The binder, a nanobody, covered a mostly helical face of a LAGLIDADG homing endonuclease domain-containing protein. Alanines and larger nonpolar side chains lay among charged residues on this surface, with a strand and loops alongside.

Target sequence: MITEADREDVIWLAGLLEGEGTFDLHRGKYPRVRVAMCDRDVVGRAATLFGSTIRLTLKPAPFQATWHAEISGARAVEIMTAVLPHMGARRSAKIAEVLGRAAMRKETRGSIPGPRLTRPPGLLHSSK

Starting nanobody: QVQLVESGGGLVQPGGSLRLSCAASGFTVKDHIMTWVRQAPGKGPEWIAVIVGDRPFTRTDSTKGRFTISRDNAKNTLYLQMTSLKPEDTALYYCAKISTFEMLKDYRGPGTQVTVSS

Structure prediction before any mutation:
């Protein structure tokens, strides 16, 4: 169930990621969402929504240090799915590319069609 | 219980059209990210199209706007409309469901063969 607070967070995150976000594949396999900015409070809020920590990268003067947040895998897919309705055309296309390439990764690893019936009925997804 | 079964492939002349179908059971197609992927003989897999919610996306670099993904929610079926087919489109085409649950439990169908030859 999506609450009003959850919707507000998703819309805020979509705006941030439209301007400052990166969507790609970690190690060529796992969907990944990243953001990097000088503003610790903004990156910290994104990291909370990602379920990740933040990391600082120092830079030589006159450049400001940069804060980073990122998440990969199932959580990144959840975030991509949630923000996608609010993204512009370029970012929507990039998300689609990342998700399409991730499907190829799963197909390669699971070339034997064994797990068709492994998930119990009624499960939508879970968070960790 | 989750099953995906593709159909609609076959032998077609260059310039022809085909509509591939992916009948789904055990889940509701509209609630998941669905994709079409193809694999040509001796080549790695290539993603073709993805639909997220009601928003379709297709690759423009390899299909050049000739392919369209769509969905019929009443029939719980995914489609790939293919036009202006070329010999390089010859491949096994399959649909896949992307799950946010542990990534390792996603499903695909056995695929349907598309052969474009004069």
């Amino acid at each position: 169930m999506i609450t009003e607070a959850d919707r507000e967070d998703v819309i805020w995150l979509a705006g941030l990621l439209e301007g400052e976000g990166t969507f790609d594949l970690h190690r060529g396999k796992y969907p990944r969402v990243r953001v990097a900015m000088c503003d610790r409070d903004v990156v910290g809020r994104a990291a909370t929504l990602f379920g990740s920590t933040i990391r600082l990268t120092l830079k030589p003067a006159p450049f400001q240090a940069t804060w980073h947040a990122e998440i990969s895998g199932a959580r990144a897919v959840e975030i991509m799915t949630a923000v996608l309705p609010h993204m512009g055309a370029r970012r929507s296309a990039k998300i689609a590319e990342v998700l399409g390439r991730a499907a190829m990764r799963k197909e390669t690893r699971g070339s034997i069609p064994g797990p068709r019936l492994t998930r119990p009925p009624g499960l939508l997804h879970s968070s960790k | 219980q989750v099953q995906l079964v593709e159909s609609g492939g076959g032998l077609v002349q260059p310039g022809g059209s085909l509509r591939l179908s992916c009948a789904a059971s055990g889940f509701t197609v509209k609630d998941h990210i669905m994709t079409w992927v193809r694999q040509a003989p001796g080549k790695g897999p290539e993603w073709i199209a993805v639909i997220v919610g009601d928003r379709p996306f297709t690759r423009t670099d390899s299909t050049k706007g000739r392919f369209t993904i769509s969905r019929d929610n009443a029939k719980n079926t995914l489609y790939l409309q293919m036009t202006s087919l070329k010999p390089e489109d010859t491949a096994l085409y399959y649909c896949a469901k992307i799950s946010t649950f542990e990534m390792l439990k996603d499903y695909r169908g056995p695929g349907t063969q598309v052969t474009v030859s004069s």

Every structure and binding outcome described here was computed, and none was measured. Numbering is sequential along each chain rather than by an antibody scheme, and residues are the binder's unless marked as the target's. The template is the best design at the time of each round.

## Round 1: E102R+M103F

The E102R+M103F binder was predicted to underperform the starting template. In CDR3, M103 had rested against target P31, G73, A74, V77 and K106, while E102 had no stable partner. The variant could not be placed with confidence, so neither the charge reversal nor the rigid ring could be singled out.

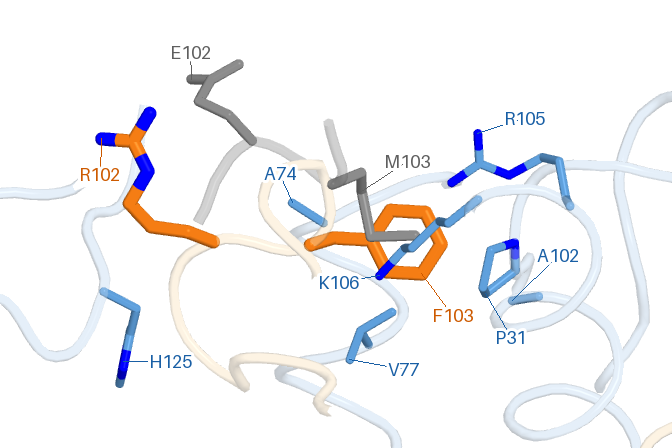
E102R+M103F is overlaid on the earlier pose near target P31, A74 and V77, with old side chains gray, new ones orange and target residues blue. Dashes in these pictures mark polar contacts in a single prediction; the text goes by what most predictions agree on, which may be fewer bonds.

## Round 2: T100S

The T100S variant was predicted to bind about as tightly as the template and was not kept. This CDR3 residue lost a methyl group and traded target V77 for A74 as the pose shifted. R55 also lost its hydrogen bond to target S92, apparently at little cost.

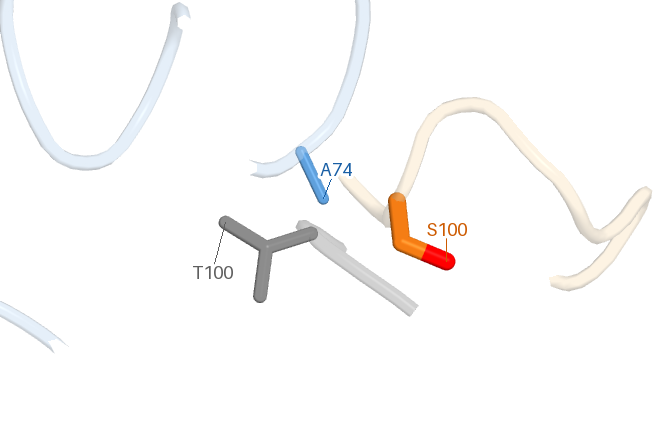
T100S is shown beside target A74, with the old binder laid onto the new pose.

## Round 3: V52I+R55G

The computed affinity of V52I+R55G came out far behind the template's. In CDR2, V52 had packed against target L84, and R55 had hydrogen-bonded to that residue's backbone and to target S92. No reliable pose emerged. Removing the long arginine or crowding position 52 could each have been responsible.

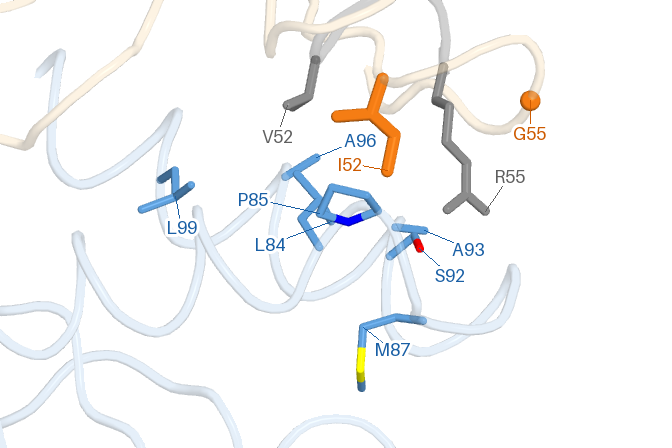
V52I+R55G is shown near target L84, S92 and L99.

## Round 4: T35G+V52M

With T35G+V52M, predicted binding weakened. T35 in CDR1 had met target A103, and V52 had met target L84. Glycine may have left a gap, and methionine may have been too long, but the pose was too uncertain to support either explanation.

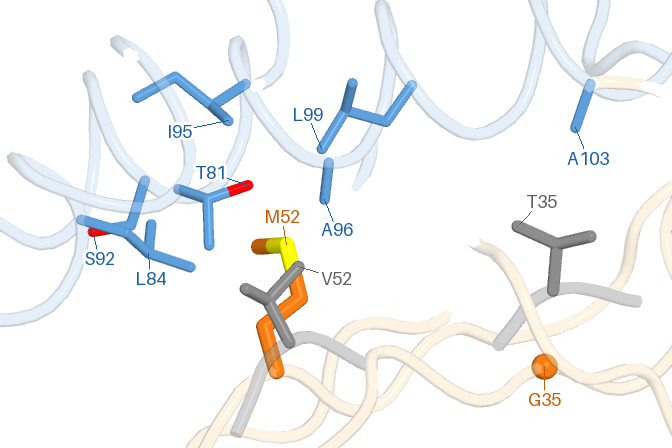
T35G+V52M is shown with target T81, L84, L99 and A103.

## Round 5: D106V

The predicted affinity conferred by D106V far exceeded the template's, and the variant became the new template. In CDR3, aspartate had only grazed target K106, whereas valine packed against target A103 and E107. A small nonpolar side chain probably suited the alanine, and the swap also removed a negative charge from the glutamate's neighborhood.

The pose shifted too. L104 gained target P31 and G73, M103 left target P31 and V77, and I98 moved from target L99 to A102, so some of the benefit may have come from reseating the loop.

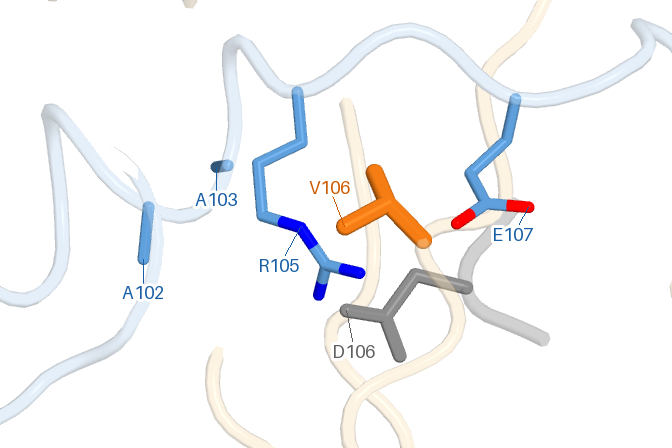
D106V is shown near target A103 and E107, with the old binder laid onto the new pose.

## Round 6: L104R

The L104R binder underperformed the template in the predictions. Leucine in CDR3 had covered target P31, G73, A74 and V77, with a backbone hydrogen bond to target R105. Arginine merely brushed target Y30, R105, E107 and T108. In the shifted pose, M103 took over the hydrogen bond and part of the packing, while T100 lost target V77. This largely nonpolar patch seemed a poor home for a charge.

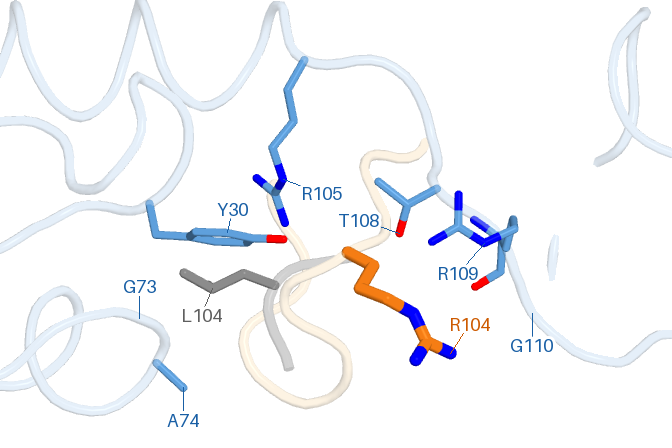
L104R is shown with target Y30, G73, A74 and R105.

## Round 7: R55W

The R55W variant was predicted to bind far less tightly than the template. Arginine had hydrogen-bonded to the backbone of target L84. Tryptophan instead lay against target A89 and S92, and the binder adopted a different pose. The broad, rigid ring probably could not fit where the flexible arginine had.

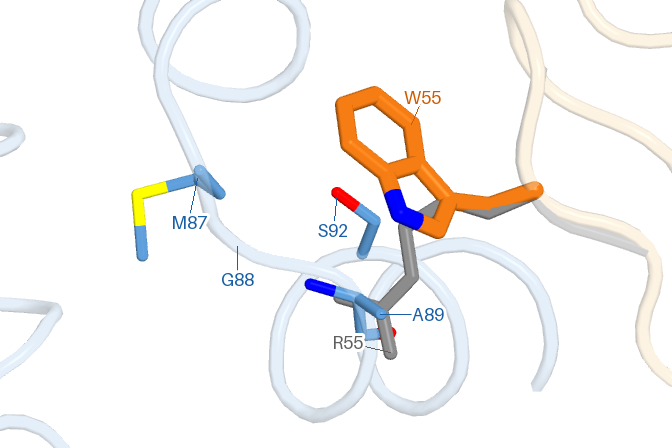
R55W is shown beside target A89 and S92, with the old binder laid onto the new pose.

## Round 8: F101Y

The computed affinity of F101Y came out about even with the template's, and the swap was dropped. Phenylalanine in CDR3 had touched target T118 and R119, whereas the more polar tyrosine held no lasting contact. That packing near the target's C-terminus therefore seemed to contribute little.

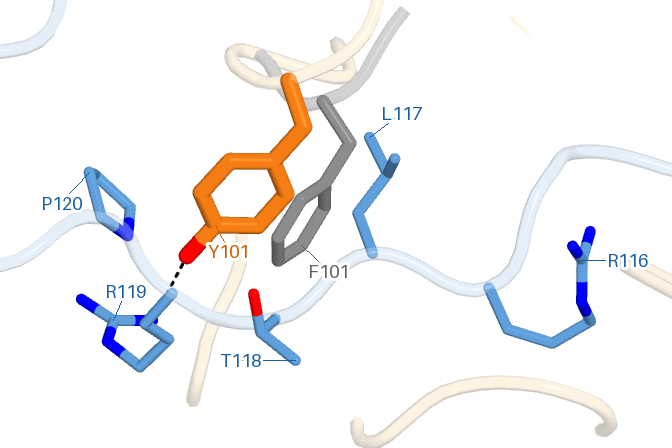
F101Y is shown near target T118 and R119.

## Round 9: T35Y+F57W

With T35Y+F57W, predicted binding weakened sharply. Y35 gave up threonine's contact with target A103, packing on target G100 and hydrogen-bonding to the backbone of target A96 and G100. In CDR2, F57 had spanned target L84, S92 and A96, but W57 reached only target A93.

As the pose shifted, R55 and M103 gained hydrogen bonds, but I33, W47 and V52 lost target L99, R101 and T81, respectively. Either larger side chain may have disturbed the close fit against the helices, and the new hydrogen bonds did not compensate.

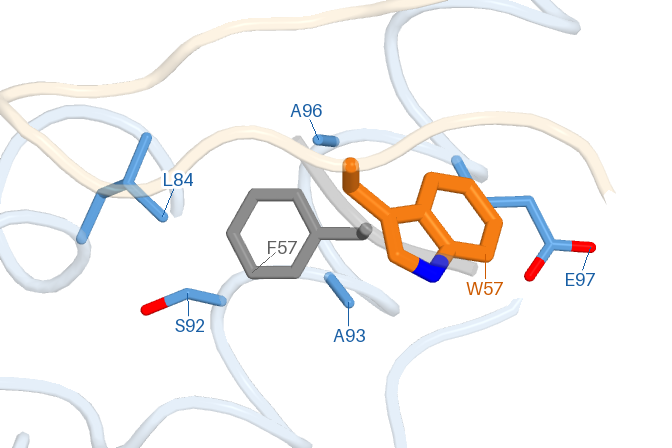
F57W is shown with target L84, S92, A93 and A96.

## Round 10: R55Y

The predicted affinity conferred by R55Y trailed the template's by a wide margin. Tyrosine exchanged the hydrogen bond to target L84 for packing on target G88, A89 and S92. The shifted binder gained some CDR3 contacts, but I33, T35 and W47 lost target L99, A103 and M104, respectively. As with tryptophan, a ring here appeared to draw the binder out of position.

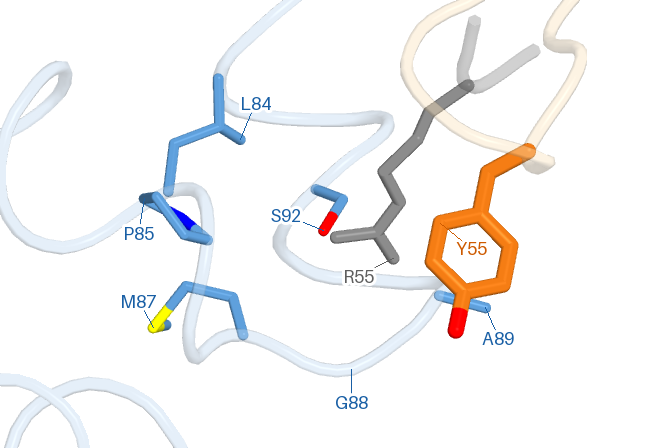
R55Y is shown near target L84, G88, A89 and S92.

## Round 11: P56T+F101D

The P56T+F101D binder was predicted to outperform the template, and both swaps were carried forward. Position 56 in CDR2 had no consistent target contact before or after, and D101 gave up phenylalanine's packing on target T118 and R119. The pose shifted, bringing R55 against target L84. Replacing proline may have let CDR2 settle, but the contacts did not reveal which swap helped.

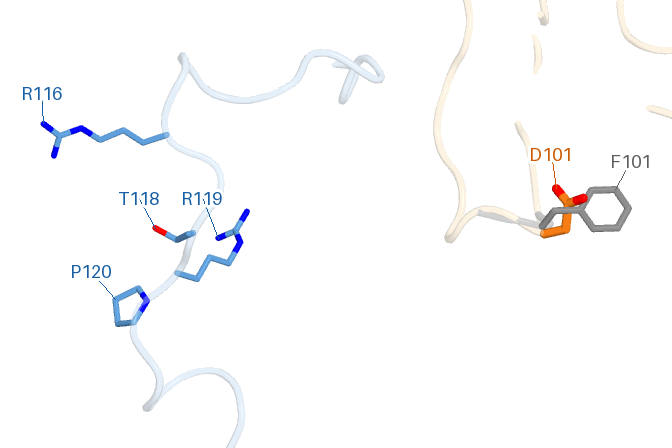
F101D is shown near target R116, T118 and R119.

## Round 12: H32S

The H32S variant was modelled as binding about as tightly as the template, which stayed unchanged. Neither residue at this CDR1 position engaged the target steadily, consistent with the histidine ring being dispensable.

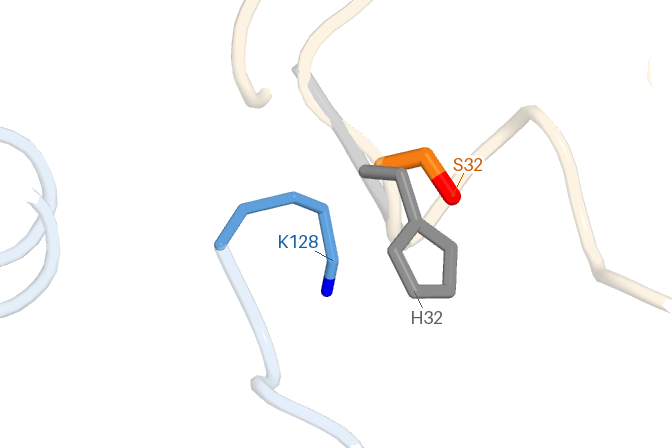
H32S is shown with target K128, with the old binder laid onto the new pose.

## Round 13: D101T+K105R

Set against the template, D101T+K105R came out roughly even in predicted affinity and was not adopted. The pose shifted, but position 101 still had no firm partner, and R105 only skimmed target S111 where lysine had made no regular contact. A negative charge at 101 thus did not appear necessary.

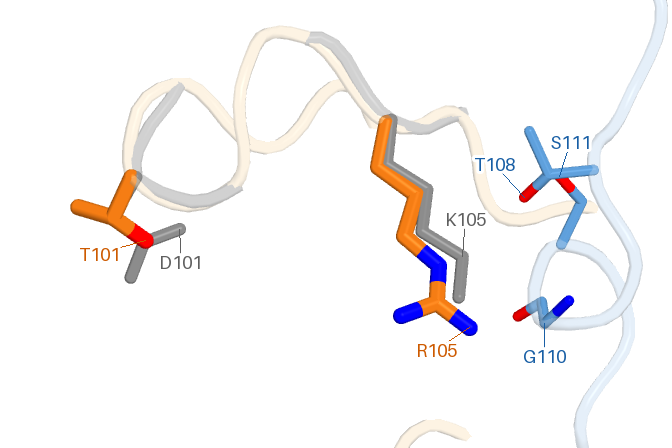
D101T+K105R is shown near target T108, G110 and S111, with the old binder laid onto the new pose.

## Round 14: V52T

With V52T, modelled binding weakened. Valine had packed against target L84, while threonine made only glancing contact with target T81 and L84, although I33 picked up target T81. Because the two side chains are similar in shape, the likely cost was replacing a methyl with a hydroxyl beside a leucine.

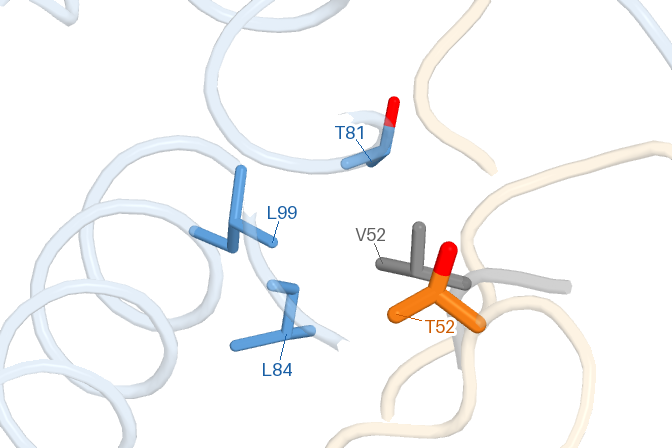
V52T is shown with target T81, L84 and L99.

## Round 15: Y107H

The predicted affinity conferred by Y107H about equalled the template's, so tyrosine stayed. Neither ring at this end of CDR3 kept contact with the target, which probably explained the tolerance.

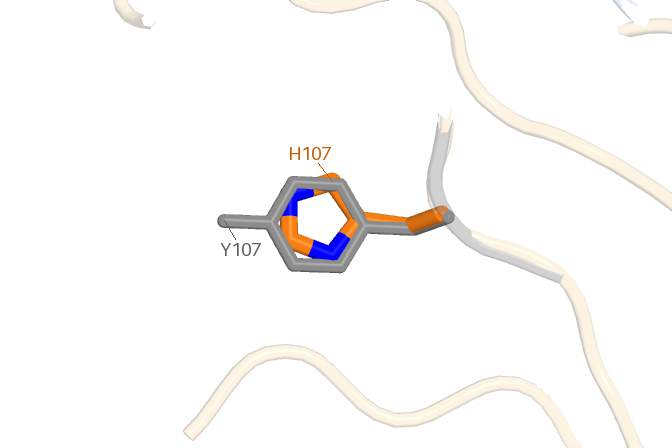
Y107H is shown with the old binder laid onto the new pose and no target residue close enough to draw.

## Round 16: V50I+L104F

The V50I+L104F binder outperformed the template in the predictions and replaced it. In CDR2, V50 had scarcely reached target A96, L99 and G100, while isoleucine, one carbon larger, packed against target L99. F104 retained leucine's packing partners and added target Y30, A102 and R105, though without the backbone hydrogen bond.

In the shifted pose, W47 gained target A96 and a hydrogen bond to target E97, and V52 reached target L99. I98 left target A102, and R55 lost its hydrogen bond to target L84, suggesting that this bond was not essential. Fuller nonpolar packing plausibly explained the gain, but neither swap was tested alone.

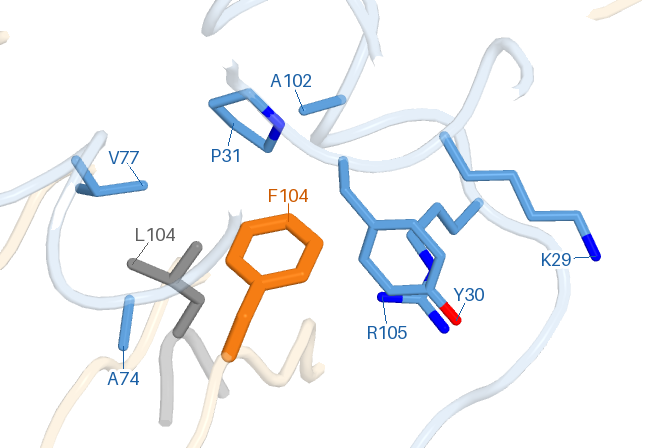
L104F is shown among target Y30, P31, A74, V77, A102 and R105.

## Round 17: F57D+R59K

The F57D+R59K variant was predicted to bind far less tightly than the template and was set aside. Aspartate kept none of phenylalanine's packing on target L84, S92 and A96, and K59 lost arginine's faint contact with target E97. The pose shifted, separating I33 and V52 from target L99 and W47 from target R101. Exchanging a well-packed ring for a short, charged group was the likelier cause, though the swaps were not separated.

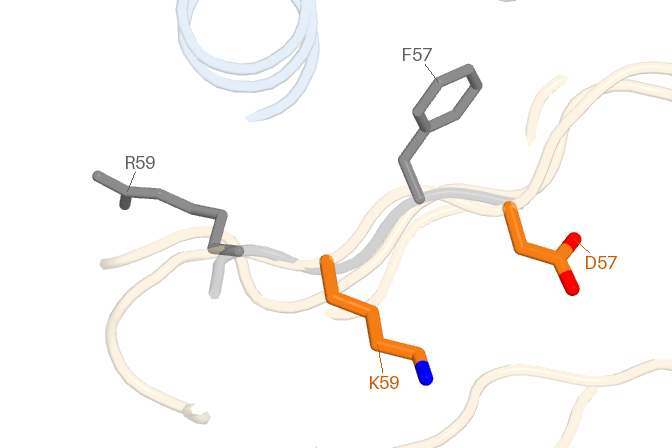
F57D+R59K is shown with the old binder laid onto the new pose and no target residue close enough to draw.

## What the predictions favored

The best design carried V50I+P56T+F101D+L104F+D106V. It had a confidently modelled interface and was predicted to bind far better than the start.

Final nanobody: QVQLVESGGGLVQPGGSLRLSCAASGFTVKDHIMTWVRQAPGKGPEWIAIIVGDRTFTRTDSTKGRFTISRDNAKNTLYLQMTSLKPEDTALYYCAKISTDEMFKVYRGPGTQVTVSS

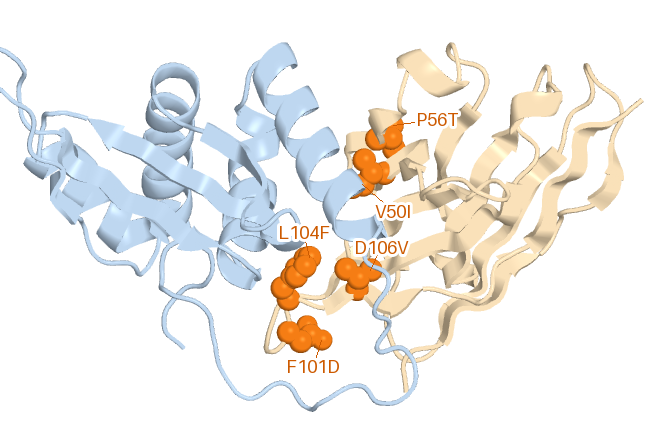
The final complex is shown with the target pale blue, the binder pale orange and side chains that differ from the start as orange spheres.

The predictions favored nonpolar side chains sized to the surface. In CDR3, that meant valine rather than aspartate at 106, beside target A103, and leucine or phenylalanine at 104, over target P31, A74 and V77. In CDR2, the favored set was I50 against target L99, with V52, a flexible R55 and F57 around target L84. I33, T35, I98 and T100 added packing along the helices. Framework V37, P45 and W47 gathered around target M104 but were never varied.

The predictions disfavored aromatic rings at 55, arginine at 104 and polar threonine at 52. Paired swaps also cautioned, less directly, against glycine or tyrosine at 35, larger residues at 52, glycine at 55, tryptophan or aspartate at 57, and E102R+M103F. Positions 32, 101, 105 and 107 tolerated the swaps tried and appeared to carry little of the interface.